# Minibinder design against a DUF86 domain-containing protein

The target is a DUF86 domain-containing protein from a Planctomycetaceae bacterium.

Target sequence: MSRKRDTWLSRIKAVEREHAAVRFATNRLLEEAEHDPTVIKINVSLREIRNASGRLEGTYVVRLFAEFESGLRSCWSAVRGADPPSRAVDLVNGTAARHAIPHDYIENVHAVRNSRNDLVHERVEVGEPISIAKARGDVCRFFGFLPPDW

Starting binder sequence: SQLDLSQEALDLLYEGARRLPGNRKAREAVEAYDEAVARGASRRESNRAFARAVFRKLSRRQQEAFVSYLRQKRAAGTLRPDSVRSYLEGALA

Modelled complex:
């Protein structure tokens, strides 16, 4: 009985919640290990844990955008009866055009897409990385323009 | 409304449509333009034929969103044939 739009929105938001849970656990471990390194009971250095912590939000932004893309592709296939575009830029633009999504929402999603691309390609000169909270908000607001079910 | 598009915006829209050779509706719009030129129509008349062929397949809400998209991209200086191609492909699918 769940409508597909709400199911996909829940999946997208769950990525953000998973990040919050892992961030909490990681921060707690780092605080303890700075005072007592022997709390690290596995063969992993404090530096490796710090590196993982520094990359955590970006990793989850990539996952968040992937879930958003999957939702758009599901809708595209159902609404049009055709294969969705392979490129995310075309998928976003074409979805917006089909559902008459206002320009500001398109621009915000493309900013998320560009930040995701920078993370995937590990570019040396990167603009300000997008937070997962902003990424979730921007993709969910865009997604809200889709039909409730497909 | 489509009626607010400048001739410069329509020129870019035409160039964007030409980048969709596999899209039947885009090809038909380009053909409407080219046929008008072959008849000796002015640039303004040819752009009108093209715009009619593009927009008659869109709902009123889609037309308004499209005009707004083109206007905003032009104001930002980011209106390019490739941007228009993506948007047209989605609109005309």
């Amino acid at each position: 009985m769940s409508r597909k739009r709400d199911t996909w929105l829940s999946r997208i938001k769950a990525v953000e919640r998973e990040h919050a849970a892992v961030r909490f656990a990681t921060n707690r471990l780092l605080e303890e290990a700075e005072h007592d390194p022997t709390v690290i009971k596995i063969n992993v250095s404090l530096r490796e844990i710090r590196n993982a912590s520094g990359r955590l939000e970006g990793t989850y932004v990539v996952r968040l955008f992937a879930e958003f893309e999957s939702g758009l592709r599901s809708c595209w296939s159902a609404v049009r009866g055709a294969d969705p575009p392979s490129r995310a830029v075309d998928l976003v633009n074409g979805t917006a055009a089909r559902h008459a999504i206002p320009h500001d929402y398109i621009e915000n999603v493309h900013a998320v897409r560009n930040s995701r691309n920078d993370l995937v390609h590990e570019r040396v000169e990167v603009g300000e990385p997008i937070s997962i909270a902003k990424a979730r908000g921007d993709v969910c607001r865009f997604f809200g323009f889709l039909p409730p079910d497909w | 409304s489509q009626l607010d598009l400048s001739q410069e915006a329509l020129d870019l829209l035409y160039e964007g449509a030409r980048r969709l050779p596999g899209n039947r509706k885009a090809r038909e719009a380009v053909e409407a333009y080219d046929e008008a030129v072959a008849r000796g129509a002015s640039r303004r008349e040819s752009n009108r034929a093209f715009a009619r062929a593009v927009f008659r397949k869109l709902s009123r809400r889609q037309q308004e969103a499209f005009v707004s998209y083109l206007r905003q991209k032009r104001a930002a200086g980011t209106l390019r044939p490739d941007s228009v191609r993506s948007y047209l492909e989605g609109a005309l699918a």

All structures and binding outcomes described here are computed predictions, with no measurements behind them.

## Trial 1

Q: What does the replacement F55D do to the starting binder?

A: The predicted effect is negative. F55, in binder helix 3, has no consistent contact with the target, yet with aspartate there the complex cannot be modelled reliably. The contacts do not explain this, though trading a large hydrophobic ring for a small charged group may disturb the binder's own fold. The starting design remains the incumbent.

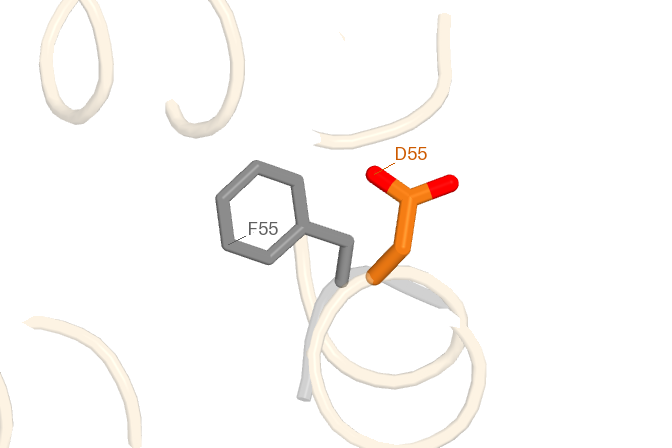
F55D overlaid on the earlier design's pose, with the old side chain gray and the new one orange; target residues, blue in these close-ups, are too distant to appear. Each close-up shows one of several predicted models, with close polar atoms joined by dashes; the description keeps to bonds found in a majority of the models.

## Trial 2

Q: How do Q62R, Q72R and R85L fare together?

A: The variant ranks far worse and is dropped. In the incumbent's helix 4, Q62 hydrogen-bonds to the backbone of target R98, and Q72 rests against target H103. R85, in helix 5, forms a salt bridge with target D90 while lying near the similarly charged target R87. Leucine cannot make that bridge, but the variant has no dependable docking position, and no single replacement can be blamed.

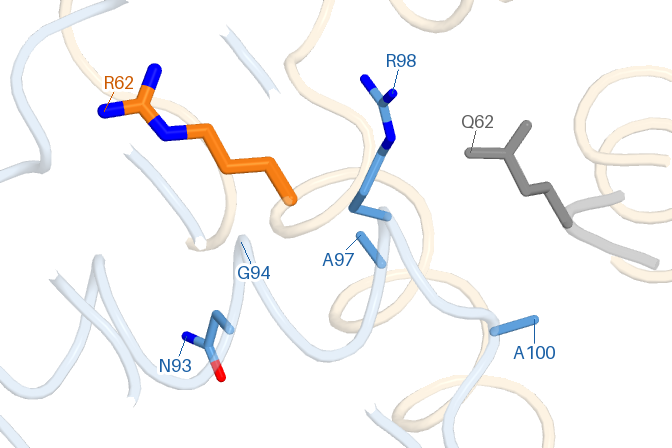
Q62R overlaid on the earlier pose, with target N93, G94, A97, R98 and A100.

## Trial 3

Q: What comes of combining K73Y and E89Q?

A: The pair is predicted to impair binding and is not kept. Binder K73 (helix 4) only grazes target H103, and binder E89 (helix 5) only grazes target R80. Afterwards the binder's placement is uncertain. Both replacements remove a charge, so longer-range attraction may matter, but their effects cannot be separated.

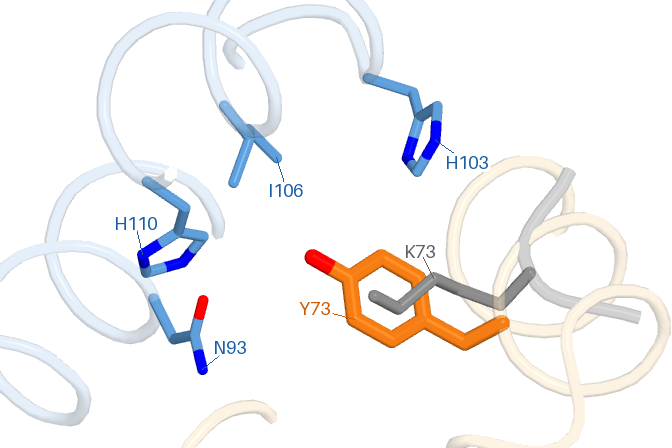
K73Y with target N93, H103, I106 and H110.

## Trial 4

Q: What happens with Y69R?

A: This is expected to be a much weaker binder, so the incumbent stands. Y69, in binder helix 4, lightly brushes target H103 and I106, and with arginine no convincing complex emerges. A histidine ring and an isoleucine plausibly suit an aromatic neighbor better than a flexible, charged one.

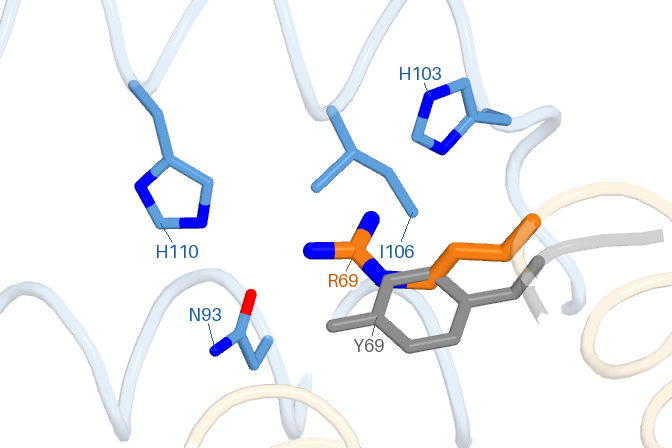
Y69R overlaid on the earlier pose, with target N93, H103, I106 and H110.

## Trial 5

Q: And R61K together with Y69E?

A: The predicted effect is strongly negative, and both are discarded. R61, in binder helix 4, lies against target A100 in the incumbent, while the variant has no trustworthy binding geometry. Lysine keeps the charge at 61, whereas glutamate again puts a charge in place of the ring at 69. Losing that ring is a likely cause, although R61K may contribute.

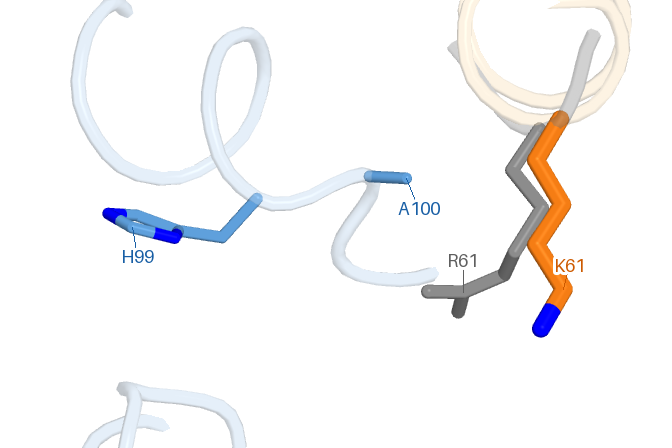
R61K overlaid on the earlier pose, with target H99 and A100.

## Trial 6

Q: What does Q62R do by itself?

A: It is predicted to improve binding, and the variant becomes the incumbent. Binder R62 keeps glutamine's hydrogen bond to the backbone of target R98 and now also packs against that residue. The added contact seems to outweigh having two positive charges close together. In helix 5, binder D82 gains a salt bridge with target R87, while also approaching the negative target D90. The setback in trial 2 therefore probably involves Q72R, R85L or the combination.

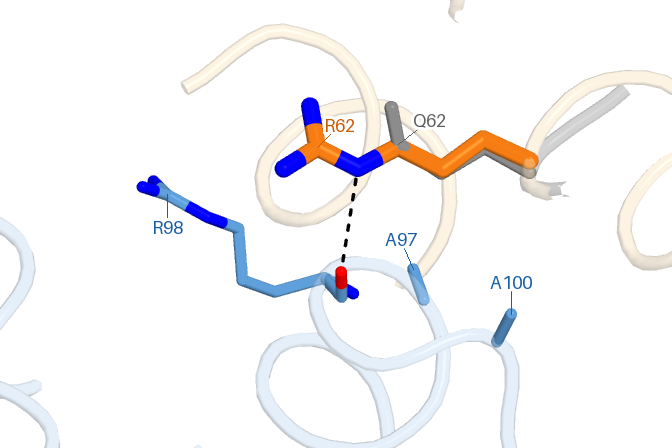
Q62R with target A97, R98 and A100.

## Trial 7

Q: How does the incumbent respond to R62E, A65E and Y87W?

A: It ranks far worse with them, and none is retained. Before the change, binder R62 engages target R98, A65 (helix 4) sits against target A100, and Y87 (helix 5) against target A97. After it, the docking is unresolved. Glutamate at 62 might seem a natural partner for R98, but any such benefit fails to rescue the set. Larger side chains at 65 and 87 could crowd the target's alanines, though neither is tested alone.

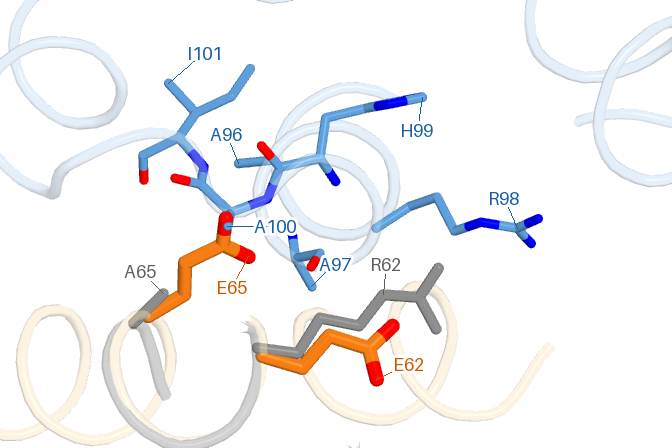
R62E and A65E overlaid on the earlier pose, with target A96, A97, R98, H99, A100 and I101.

## Trial 8

Q: What is the effect of V54I with A93E?

A: The predicted effect is positive, and both carry forward. Binder position 54, in helix 3, makes no lasting target contact as either residue. In the binder's terminal loop, A93 rests on target R80, whereas E93 makes a backbone hydrogen bond to target R98. Binder E89 and G90 also gain backbone hydrogen bonds to target R80. An acidic tail may suit these arginines, but better internal packing by I54 could matter too.

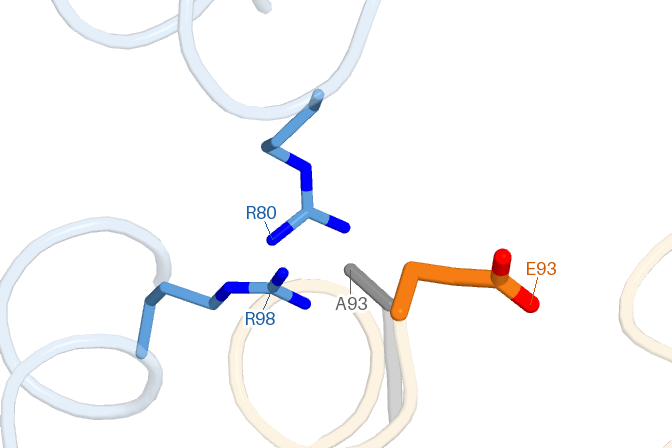
A93E with target R80 and R98.

## Trial 9

Q: Where do R43V and R61Q leave the design?

A: The result is expected to be a weaker binder and is set aside. Binder position 43, in helix 3, has no regular target contact before or after. In this incumbent, R61 both touches target A100 and hydrogen-bonds to the backbone of target H99. The shorter Q61 keeps only the A100 contact. The missing bond is a plausible cause, though R43V is not ruled out.

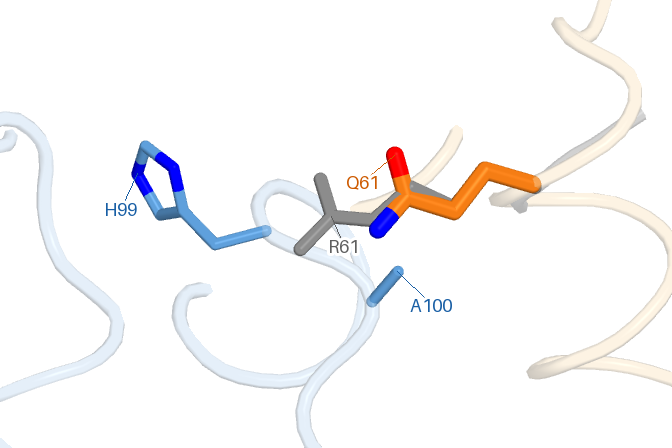
R61Q with target H99 and A100.

## Trial 10

Q: What about D82S?

A: The variant ranks worse, so aspartate stays. Binder D82 forms a salt bridge with target R87 and lies near target D90, while the small, neutral serine holds no persistent contact. In this design, the attraction to R87 appears to be worth more than relief from the repulsion of D90.

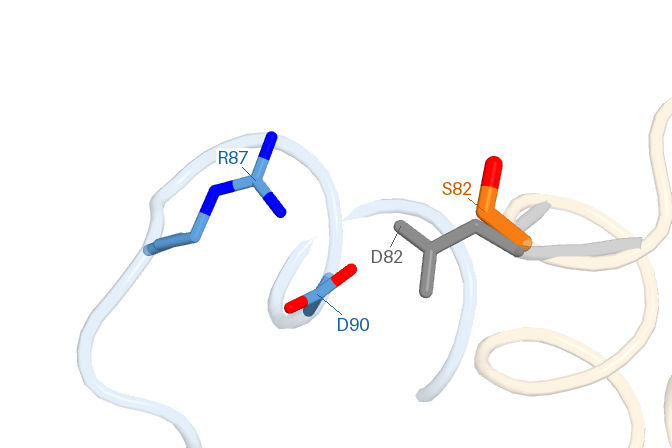
D82S with target R87 and D90.

## Trial 11

Q: What follows from E15R, G16L and E31R?

A: Together they are predicted to improve binding, and all enter the incumbent. None of these binder positions (15 and 16 in helix 1, 31 in helix 2) steadily touches the target before or after, yet the interface shifts. Binder Y69 now packs against target H103 and I106, and Q72 hydrogen-bonds to H103. Binder D82 loses both its bridge to target R87 and its proximity to D90, and E89 loses its backbone bond to target R80.

The effect is presumably indirect. Leucine favors a helix more than glycine does, and the arginines make the binder more positive, but no one replacement can take the credit.

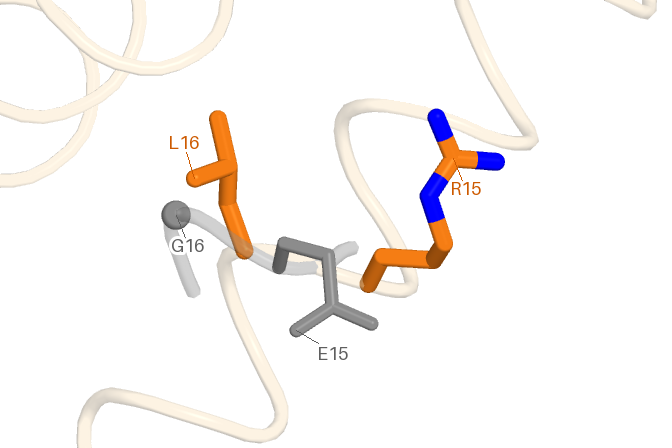
E15R and G16L, with no target residue near enough to be drawn.

## Trial 12

Q: How does S83M change things?

A: The variant is expected to be a stronger binder and takes over as the incumbent. S83, in binder helix 5, hardly reaches target N93, whereas M83 packs against target V89 and H110. The long, flexible, nonpolar side chain appears to cover a surface that serine leaves unused. Nearby, binder S86 exchanges packing on target D90 for a hydrogen bond to it, and settles against target N93.

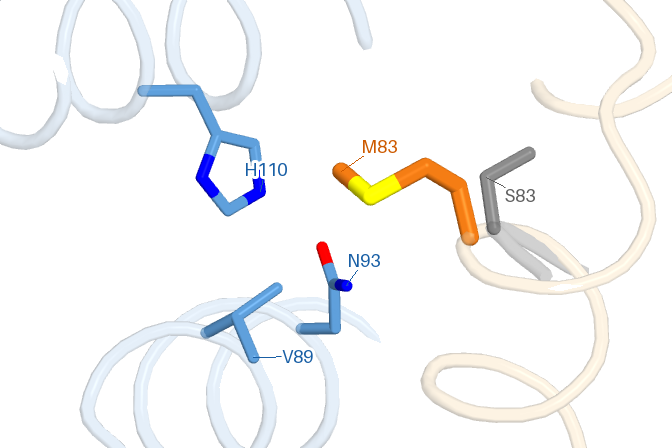
S83M with target V89, N93 and H110.

## Trial 13

Q: What do R62E, S86R and A91W do as a group?

A: They are predicted to impair binding severely and are rejected. In the incumbent, binder R62 leans on target R98, S86 hydrogen-bonds to target D90 and N93, and A91 (helix 5) skims target A97. The variant cannot be placed with confidence. Arginine could in principle pair with D90, but it may be too large for serine's site, as may tryptophan for alanine's. R62E, again accompanied by other changes, cannot be judged separately.

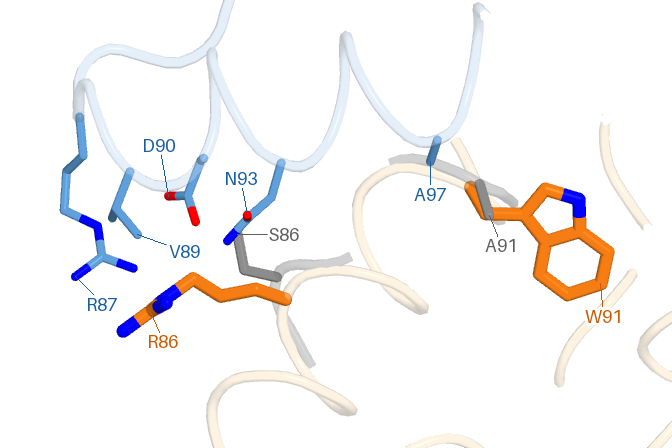
S86R and A91W overlaid on the earlier pose, with target R87, V89, D90, N93 and A97.

## Trial 14

Q: How does Y69M perform alongside E93R?

A: The predicted effect is sharply negative, leaving the incumbent unchanged. Binder Y69 packs against target H103 and I106, and E93 by now only brushes target R80. No reliable bound arrangement survives the replacements. Methionine is hydrophobic but lacks tyrosine's flat ring, and arginine at 93 brings positive charge near R80. Either could be responsible.

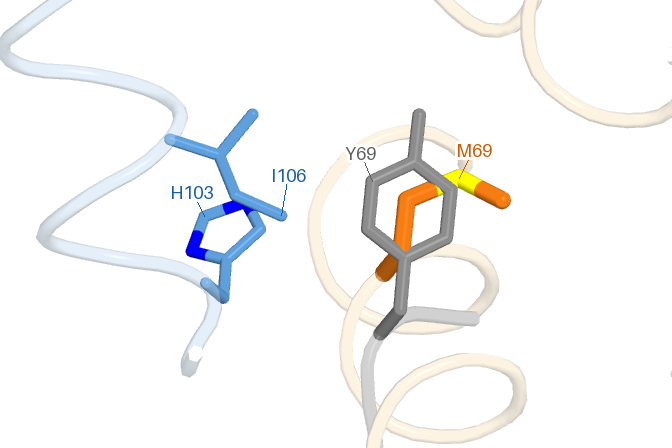
Y69M overlaid on the earlier pose, with target H103 and I106.

## Trial 15

Q: What is the result of Y87M with A91V?

A: This variant ranks far worse and is not adopted. Binder Y87 lies across target A96 and A97, with A91 at the edge of A97, while the variant's docking is in doubt. Methionine may cover the two alanines less well than a ring does, and branched valine is less suited to a helix than alanine. The two effects are not isolated.

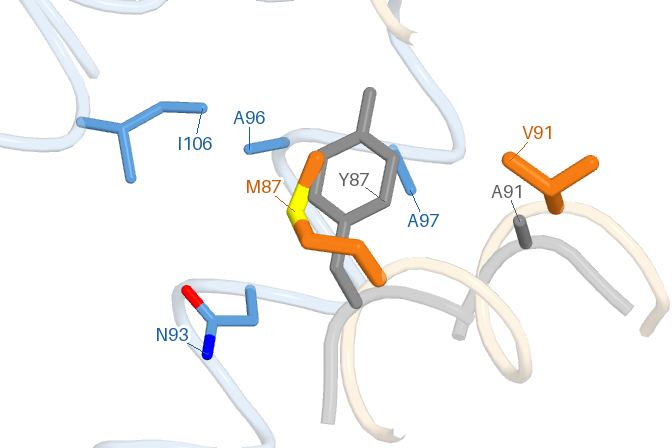
Y87M and A91V with target N93, A96, A97 and I106.

## The best design

The best design is the one from trial 12, carrying E15R, G16L, E31R, V54I, Q62R, S83M and A93E. It ranks far better than the start, and its interface is predicted with confidence.

Final sequence: SQLDLSQEALDLLYRLARRLPGNRKAREAVRAYDEAVARGASRRESNRAFARAIFRKLSRRRQEAFVSYLRQKRAAGTLRPDMVRSYLEGALE

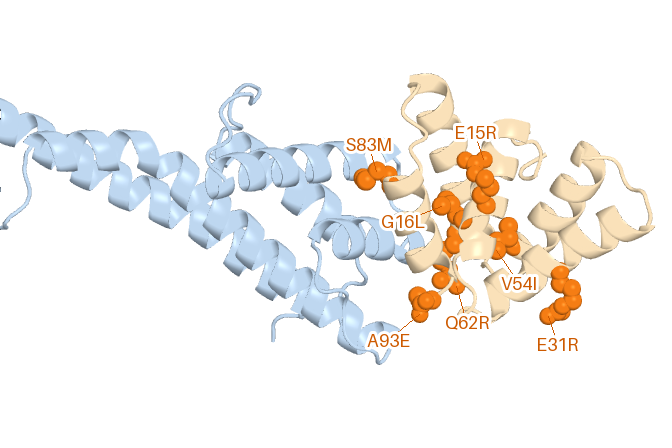
The whole final complex, with the target pale blue, the binder pale orange and side chains that differ from the start as orange spheres.

## What this target wants from a binder

The predictions favor an interface carried by binder helices 4 and 5. On helix 4, they favor arginine at 62 against target R98, with R61 and a small A65 against target A100. The aromatic Y69 covers target H103 and I106, while Q72 and K73 also meet H103, and K73 forms a salt bridge with target E107.

On helix 5, they favor a long, nonpolar methionine at 83 for target V89 and H110. The small, polar S86 hydrogen-bonds to target D90 and N93, Y87 covers target A96 and A97, and the backbone of G90 bonds to target R80. Single replacements directly support R62, Y69 and M83, while most other preferences rest on contacts and grouped changes.

The predictions argue against arginine at binder position 69 and aspartate at 55, even though 55 lies off the interface. More tentatively, they discourage any loss of tyrosine at 69 or 87, and bulkier side chains at 65, 86 and 91. Charge pairing alone is a poor guide, since the best design tolerates like charges between binder R62 and target R98, and between binder E89 and target D90.